# Substitutions in a minibinder against a Roseateles DUF302 protein

The target was a DUF302 domain-containing protein from Roseateles.

Target sequence: MKFRSAFLTALFALSSSAFAATPQYLVLDQSTPNLIDKASAAATLKEITTPQMLKLYSPKKWGFATEVEGGFTASKTCVVTARVMMLPVGVSGKTLVFKAEKKVTTFDALPGATQEQCKELANAKLKEAVQAMVFSLIKS

Starting binder: DEEDEEEIEEIVDYYVERAKKAFKRKNPGHKFDEDTEELVRRIFRKYIRRAFKNDDEFDFYFQ

Computed backbone of the complex, before any changes:
Amino acid sequence: MKFRSAFLTALFALSSSAFAATPQYLVLDQSTPNLIDKASAAATLKEITTPQMLKLYSPKKWGFATEVEGGFTASKTCVVTARVMMLPVGVSGKTLVFKAEKKVTTFDALPGATQEQCKELANAKLKEAVQAMVFSLIKS
Amino acid sequence: DEEDEEEIEEIVDYYVERAKKAFKRKNPGHKFDEDTEELVRRIFRKYIRRAFKNDDEFDFYFQ
């Protein structure tokens, strides 16, 4: 009777879609949706997960929050702030404690920007913030 | 409290002035006009006020 084997086969199918092989930091994205999409933010956040970072800052103890804010002014100036914070993981292992161990906030404003240029600026400023964060954490 | 709000506004003024200088350096011939300053001030005040609430530090990285 192989009823239990068929059930395990179904679990393998779910496992292939649900599990990543590499450790990952807990991430909370609080960005304004119209400035940066989740796929772009997720791609930028993968830059945090390096072998050096994983060795120095355990994903069991540390996570990250990101926040891109801003928008257009009436004069068509794109204003962007991008922020990344390293935060302790809460006792549940599922939450972040909002008392940052390290944070980086970048800013820019671009006059005469199109919607697409503003989104590109937002992504660039988030990348700058993440890169500065990682550099600061590894060098300290 | 009122001492925190006064200190928050002083720090906001400092960072808005730095943002204005960075903008003028990067965008010669363009004004850091009042609607741009108002939006920047609103965003910075939000972050600085949040830092005070959490007894946390704040840092803005300008280029």

Every structure and binding outcome here was predicted by computer, not measured.

## Round 1: I to Y at position 43, D to E at position 55

The predicted call on this pair was weaker binding, so the starting design remained the parent sequence. In the binder's second helix, I43 had packed against target E69 and T81. Tyrosine added contact with target V79 and a hydrogen bond to the G70 backbone. In the binder's tail, however, E55 lost the backbone hydrogen bond that D55 had made to target K99. Either substitution could have been responsible.

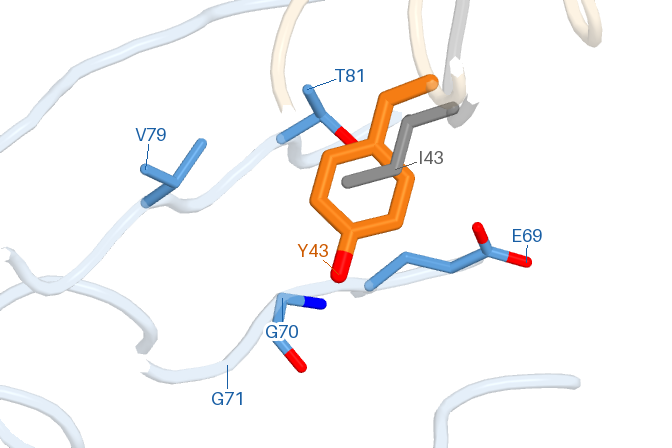
I to Y at binder position 43 near target E69, G70 and T81, with the old side chain gray, the new one orange and target residues blue. In every panel, a dashed line is a polar contact in that particular model; the text goes by what most predictions agree on, which may be fewer bonds.

## Round 2: L to Y at position 39, D to N at position 59

With these substitutions, the target was predicted to find the binder an essentially unchanged partner, and neither was kept. Y39, in the second helix, retained leucine's packing on target T73 and V79 and added hydrogen bonds to the G70 and G71 backbone. N59, in the tail, lost a backbone hydrogen bond to target T105. Gain and loss may have cancelled.

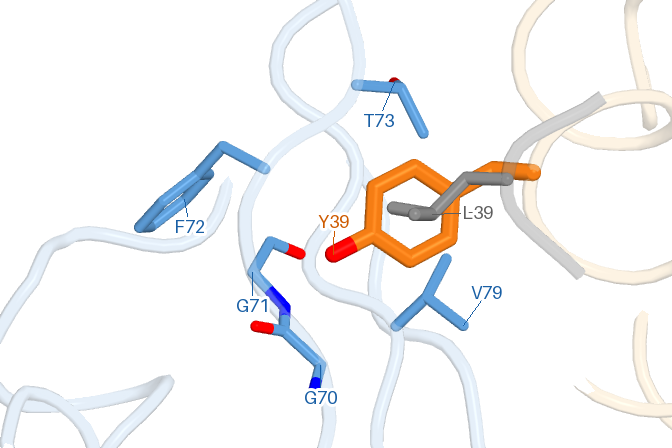
L to Y at binder position 39, beside target G70, G71, T73 and V79.

## Round 3: F to A at position 23, F to T at position 62

Compared with the parent sequence, this pair was predicted to reduce affinity sharply, and it was dropped. F23, in the first helix, had covered target A109 and P111, whereas alanine only grazed F107. In the tail, threonine lost the contact of F62 with target F107. Removing two large hydrophobic side chains probably cost buried surface, though their shares could not be separated.

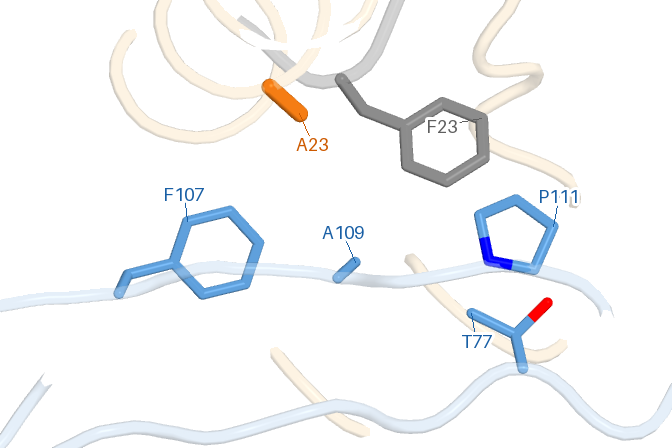
F to A at binder position 23, near target F107, A109 and P111.

## Round 4: D to E at position 56, Y to I at position 61

Once the binder acquired these tail substitutions, the modelled complex was more stable, and the variant became the parent sequence. E56 kept aspartate's salt bridge to target K103 and hydrogen bond to the A100 backbone, while its longer side chain also packed against K99 and A100. I61 kept the backbone pairing with target T105 and contact with V104, but left T106. Glutamate's reach and isoleucine's preference for extended backbones were both plausible contributors.

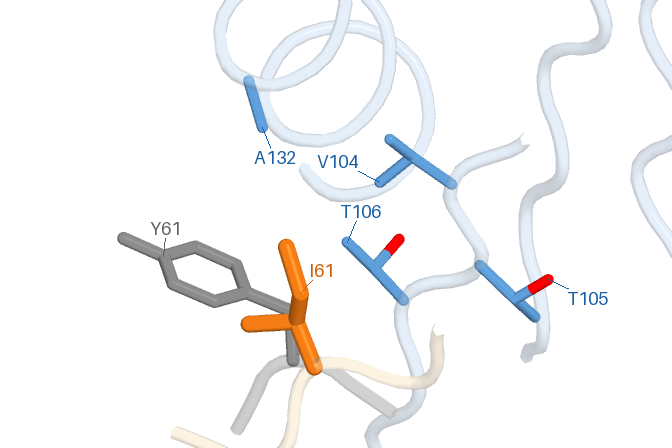
Y to I at binder position 61, alongside target V104, T105 and T106.

## Round 5: N to Q at position 54, F to L at position 62

Here the call was weaker predicted binding, and the parent sequence stood. Q54, at the end of the second helix, still hydrogen-bonded to the backbone of target F98, and L62 still touched target F107. Binder E56 lost its packing on target K99 and A100, but the substituted residues' own contacts offered no explanation.

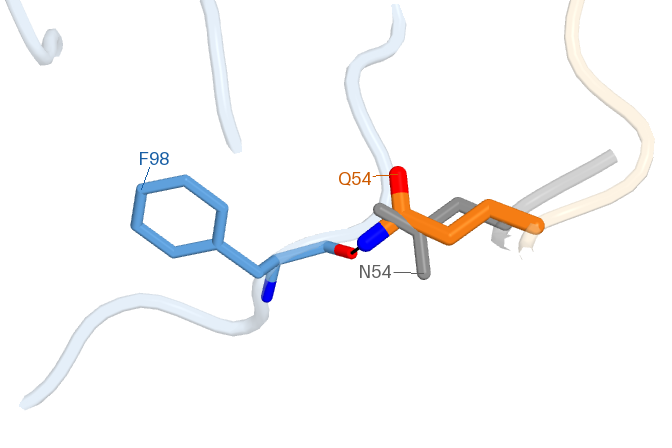
N to Q at binder position 54, next to target F98.

## Round 6: D to S at position 35, I to L at position 43

Given these second-helix substitutions, the target gained a far tighter predicted partner, and both were carried forward. S35 kept a hydrogen bond to target S75 but shed aspartate's contacts with T73 and the nearby backbone. L43 packed on target E69 and T81, as isoleucine had. Farther away, binder D59 formed salt bridges with target R83 and K103 and a hydrogen bond to T105.

Leucine suits helices better than isoleucine, and serine avoids placing a charge against the target, but neither effect was isolated.

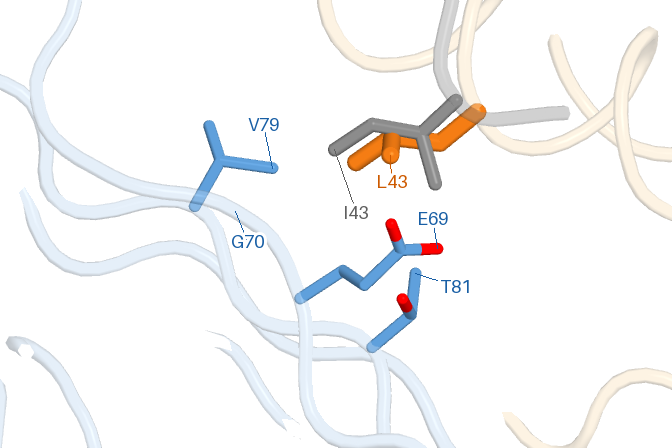
I to L at binder position 43, facing target E69 and T81.

## Round 7: D to E at position 59, F to Y at position 62

Relative to the new parent sequence, this pair was predicted to leave affinity about the same, and it was not kept. E59 reproduced the salt bridges to target R83 and K103. In this parent, binder F62 lay against target V104 and T106, its backbone pairing with T105 and F107, and tyrosine did likewise. Preserving the charge and the ring apparently preserved the fit.

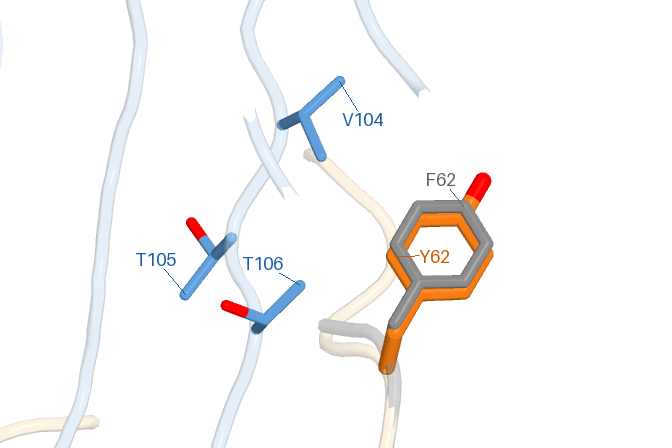
F to Y at binder position 62, against target V104, T105 and T106.

## Round 8: S to D at position 35, I to L at position 61

With both substitutions in place, the complex was modelled as less stable, and they were discarded. D35 recovered its earlier contacts with target T73, A74 and S75. Where I61 had rested on target T105, L61 paired with that residue's backbone and packed on V104 and T106, and binder D59 lost its salt bridges. The result was consistent with a preference for S35, I61 or both.

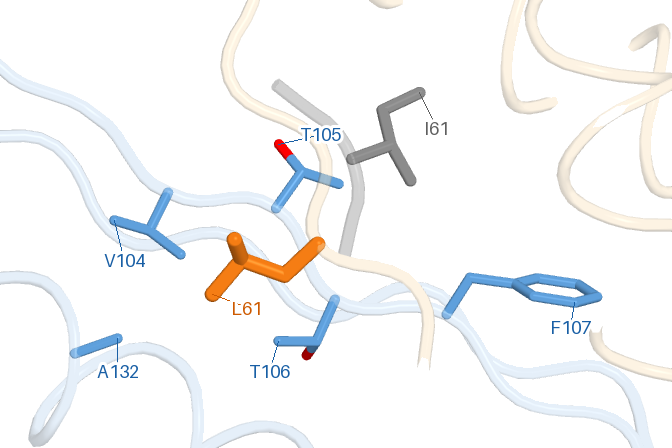
I to L at binder position 61, beside target V104 through F107.

## Round 9: I to Y at position 61, F to Y at position 62

The prediction for these two tyrosines was weaker binding, leaving the parent sequence in place. Y61 paired with the backbone of target T105 and touched T106. Y62 gave up phenylalanine's backbone pairing and lay on target F107 instead. Since Y62 had been tolerated in round 7, the bulkier residue at position 61 was the likelier cause.

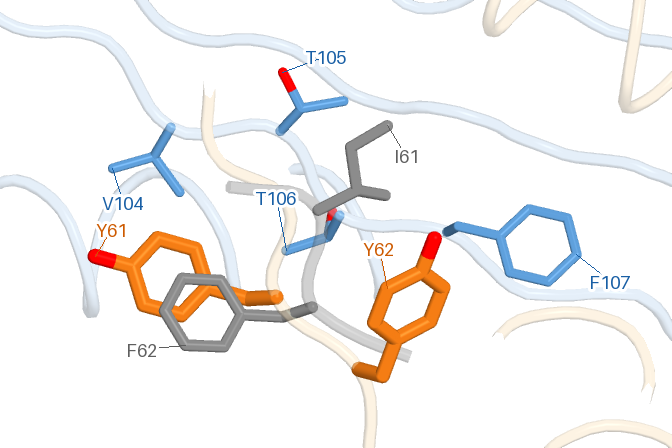
I to Y at binder position 61 and F to Y at position 62 near target V104 through F107, with the old binder laid onto the new pose.

## Round 10: L to I at position 43, D to F at position 59

Engineering in this pair gave the target a far looser predicted partner, and it was set aside. I43 touched the same target residues as leucine, E69 and T81. F59 packed on target V104 and paired with the T105 backbone, but lost the salt bridges to R83 and K103. A ring probably suited that basic patch poorly, although the return to isoleucine may also have mattered.

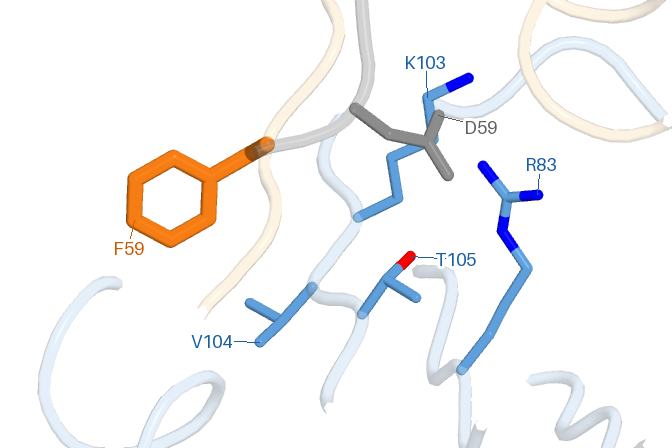
D to F at binder position 59, near target R83, K103, V104 and T105.

## Round 11: E to D at position 2, Y to L at position 47

Against the parent sequence, these substitutions were predicted to lower affinity, and neither was retained. Binder position 2 made no lasting target contact in either form. Y47, in the second helix, had hydrogen-bonded to target E69 and T81 and packed against both and R83. Leucine kept only the R83 contact, so losing tyrosine's reach and hydroxyl was the probable cause.

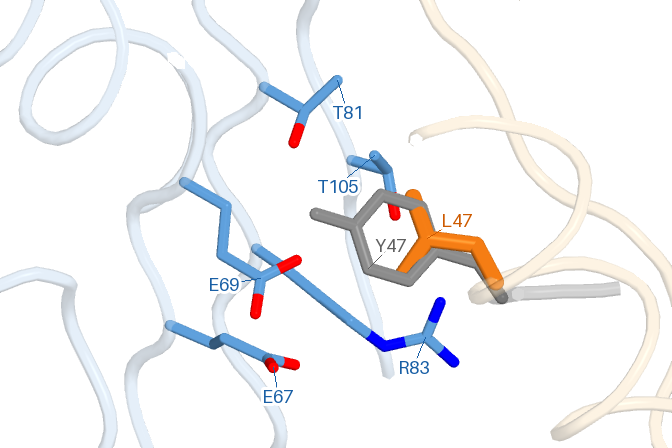
Y to L at binder position 47, near target E69, T81 and R83.

## Round 12: F to M at position 62

When the binder took on this substitution alone, the computed complex became less stable, and F62 stayed. Methionine lost the packing on target V104 and T106 and the backbone pairing with T105 and F107, resting on F107 instead. Its flexible, unbranched side chain may have held the tail less firmly.

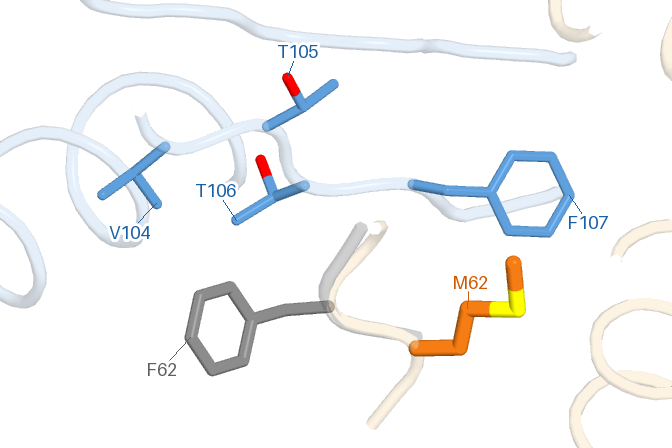
F to M at binder position 62, alongside target V104 through F107.

## Round 13: F to L at position 62

The call for leucine was no real difference in predicted binding, and the parent sequence was retained. L62 reproduced phenylalanine's packing on target V104 and T106 and both backbone pairings. An aromatic ring therefore seemed unnecessary here, as a branched hydrophobic side chain also served.

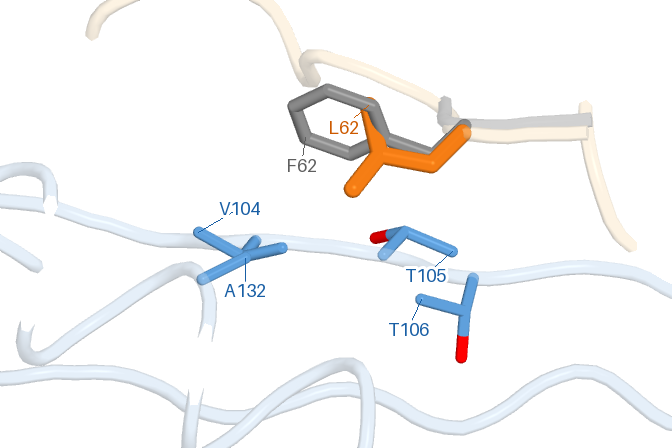
F to L at binder position 62, near target V104, T106 and A132.

## Round 14: E to L at position 56, I to S at position 61

Carrying these substitutions, the binder was predicted to be a much looser partner for the target, and the variant was dropped. L56 touched target A100 but could make neither glutamate's hydrogen bond there nor its salt bridge to K103. S61 paired with the backbone of target T105 and F107 and touched T106, but offered little hydrophobic surface. Both the lost charge and the lost bulk could have contributed.

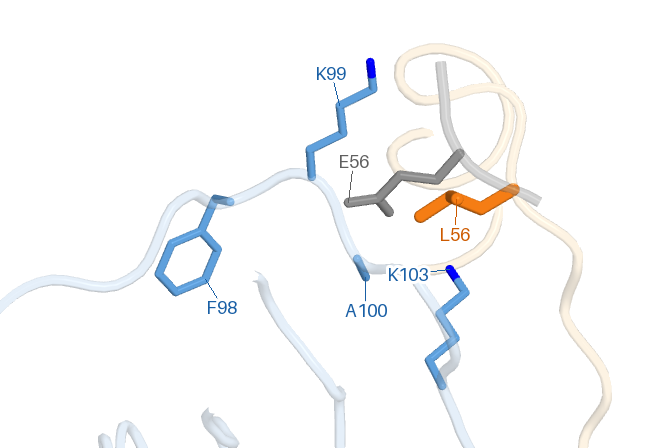
E to L at binder position 56, beside target K99, A100 and K103.

## Round 15: F to M at position 60

This tail substitution was predicted to roughly preserve the parent's affinity, and it was not adopted. F60 had only brushed target T105, whereas methionine packed on T105 and F107. Binder I61 gained backbone pairing with target T105, while binder D59 lost both salt bridges. The rearrangement appeared to be an even trade.

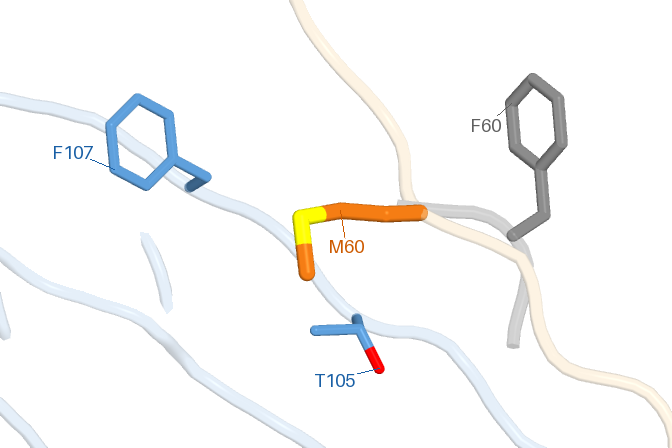
F to M at binder position 60, next to target T105 and F107.

## Round 16: D to Y at position 59

Once this tyrosine was introduced, the predicted complex was less stable, so D59 remained. Y59 paired with the backbone of target K103 and T105 but lost the salt bridges to R83 and K103. Those bridges had vanished without net cost in round 15, so the ring's bulk may have mattered as well as the missing charge.

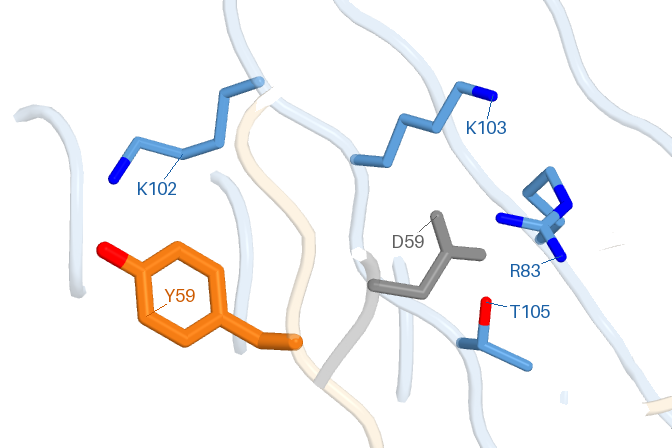
D to Y at binder position 59, near target R83, K103 and T105.

## Round 17: F to V at position 60

The predicted call on valine was stronger binding, and this variant became the parent sequence. V60 packed on target T105, which phenylalanine had scarcely reached. Binder I61 paired with the T105 backbone, binder E56 packed on target K103, and binder N27 hydrogen-bonded to the backbone of target A109, although D59 lost its salt bridges. Compact, beta-branched valine favors an extended backbone and probably helped the tail lie along the target's strand.

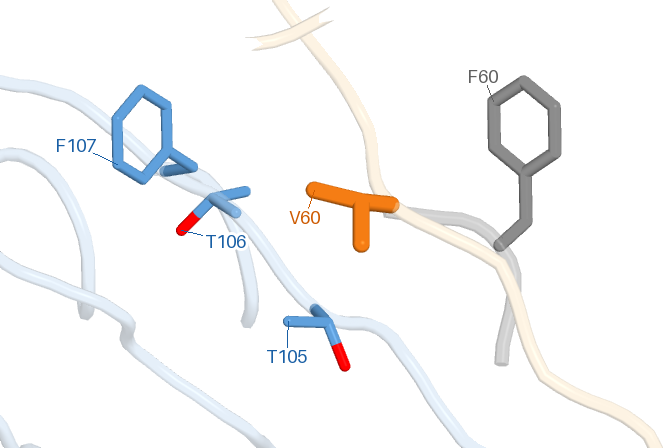
F to V at binder position 60, alongside target T105, T106 and F107.

## Round 18: K to L at position 46, V to G at position 60

With this pair built in, the target was predicted to find the binder a far looser partner, and both were discarded. K46, in the second helix, had formed salt bridges with target E67 and E69, whereas leucine made no lasting contact. Glycine gave up nearly all of valine's contact with target T105 and probably made the tail more flexible. Either loss could have dominated.

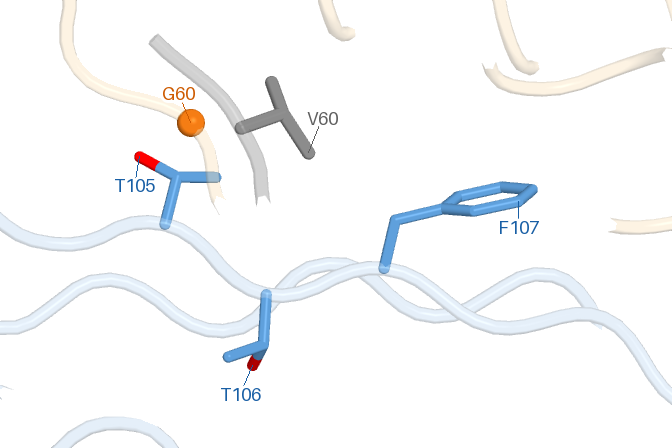
V to G at binder position 60, near target T105, T106 and F107.

## Round 19: F to W at position 23

Compared with the parent sequence, tryptophan was predicted to reduce affinity, and it was not kept. W23 still covered target A109 and P111 and also reached T77, but binder N27 lost its hydrogen bond to the A109 backbone. The larger ring may have disturbed the seating of the first helix.

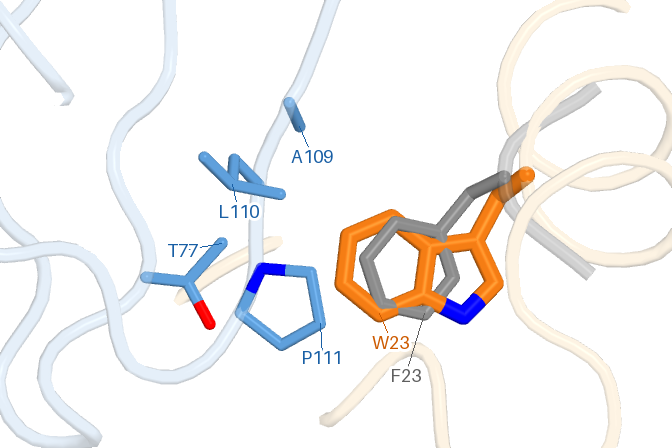
F to W at binder position 23, near target T77, A109 and P111.

## The resulting design

The best design came from round 17, with a confidently modelled interface and far better predicted binding than the start. It carried D to S at position 35, I to L at position 43, D to E at position 56, F to V at position 60 and Y to I at position 61.

Final binder: DEEDEEEIEEIVDYYVERAKKAFKRKNPGHKFDESTEELVRRLFRKYIRRAFKNDEEFDVIFQ

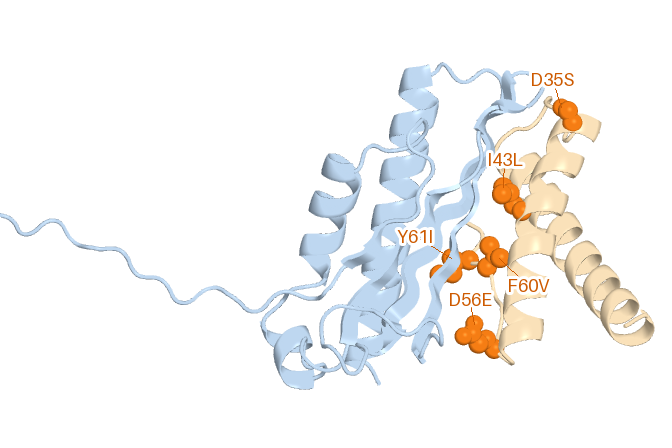
The final complex, with the target pale blue, the binder pale orange and side chains that differ from the start as orange spheres.

## What the predictions favor against this target

The predictions favored hydrophobic cover across the target's strands. Binder A19 and F44 met target F107, L39 and V40 met V79, and L43 met E69 and T81. Over target A109 and P111, binder position 23 did best as phenylalanine, with tryptophan apparently too large.

Around that core, the favored design offered complementary polar groups: binder K46 and R50 for the acidic patch at target E67 and E69, Y47 for E69 and T81, E56 for K103, and a small, neutral S35 for S75. Variants with leucine at binder position 46, 47 or 56 were all predicted to bind more weakly. Evidence for these choices came from paired substitutions or modelled contacts alone.

Along target K103 to F107, the predictions favored an extended tail with beta-branched residues at binder positions 60 and 61, with valine at 60 the only gain isolated to one substitution. Before that change, position 62 accepted phenylalanine, leucine or tyrosine but did worse with methionine. Aromatic residues at position 59 were disfavored, even though the salt bridges of D59 proved dispensable, and variants with glycine at 60 or serine at 61 fared poorly. Larger side chains that reached more of the target did not reliably improve predicted binding.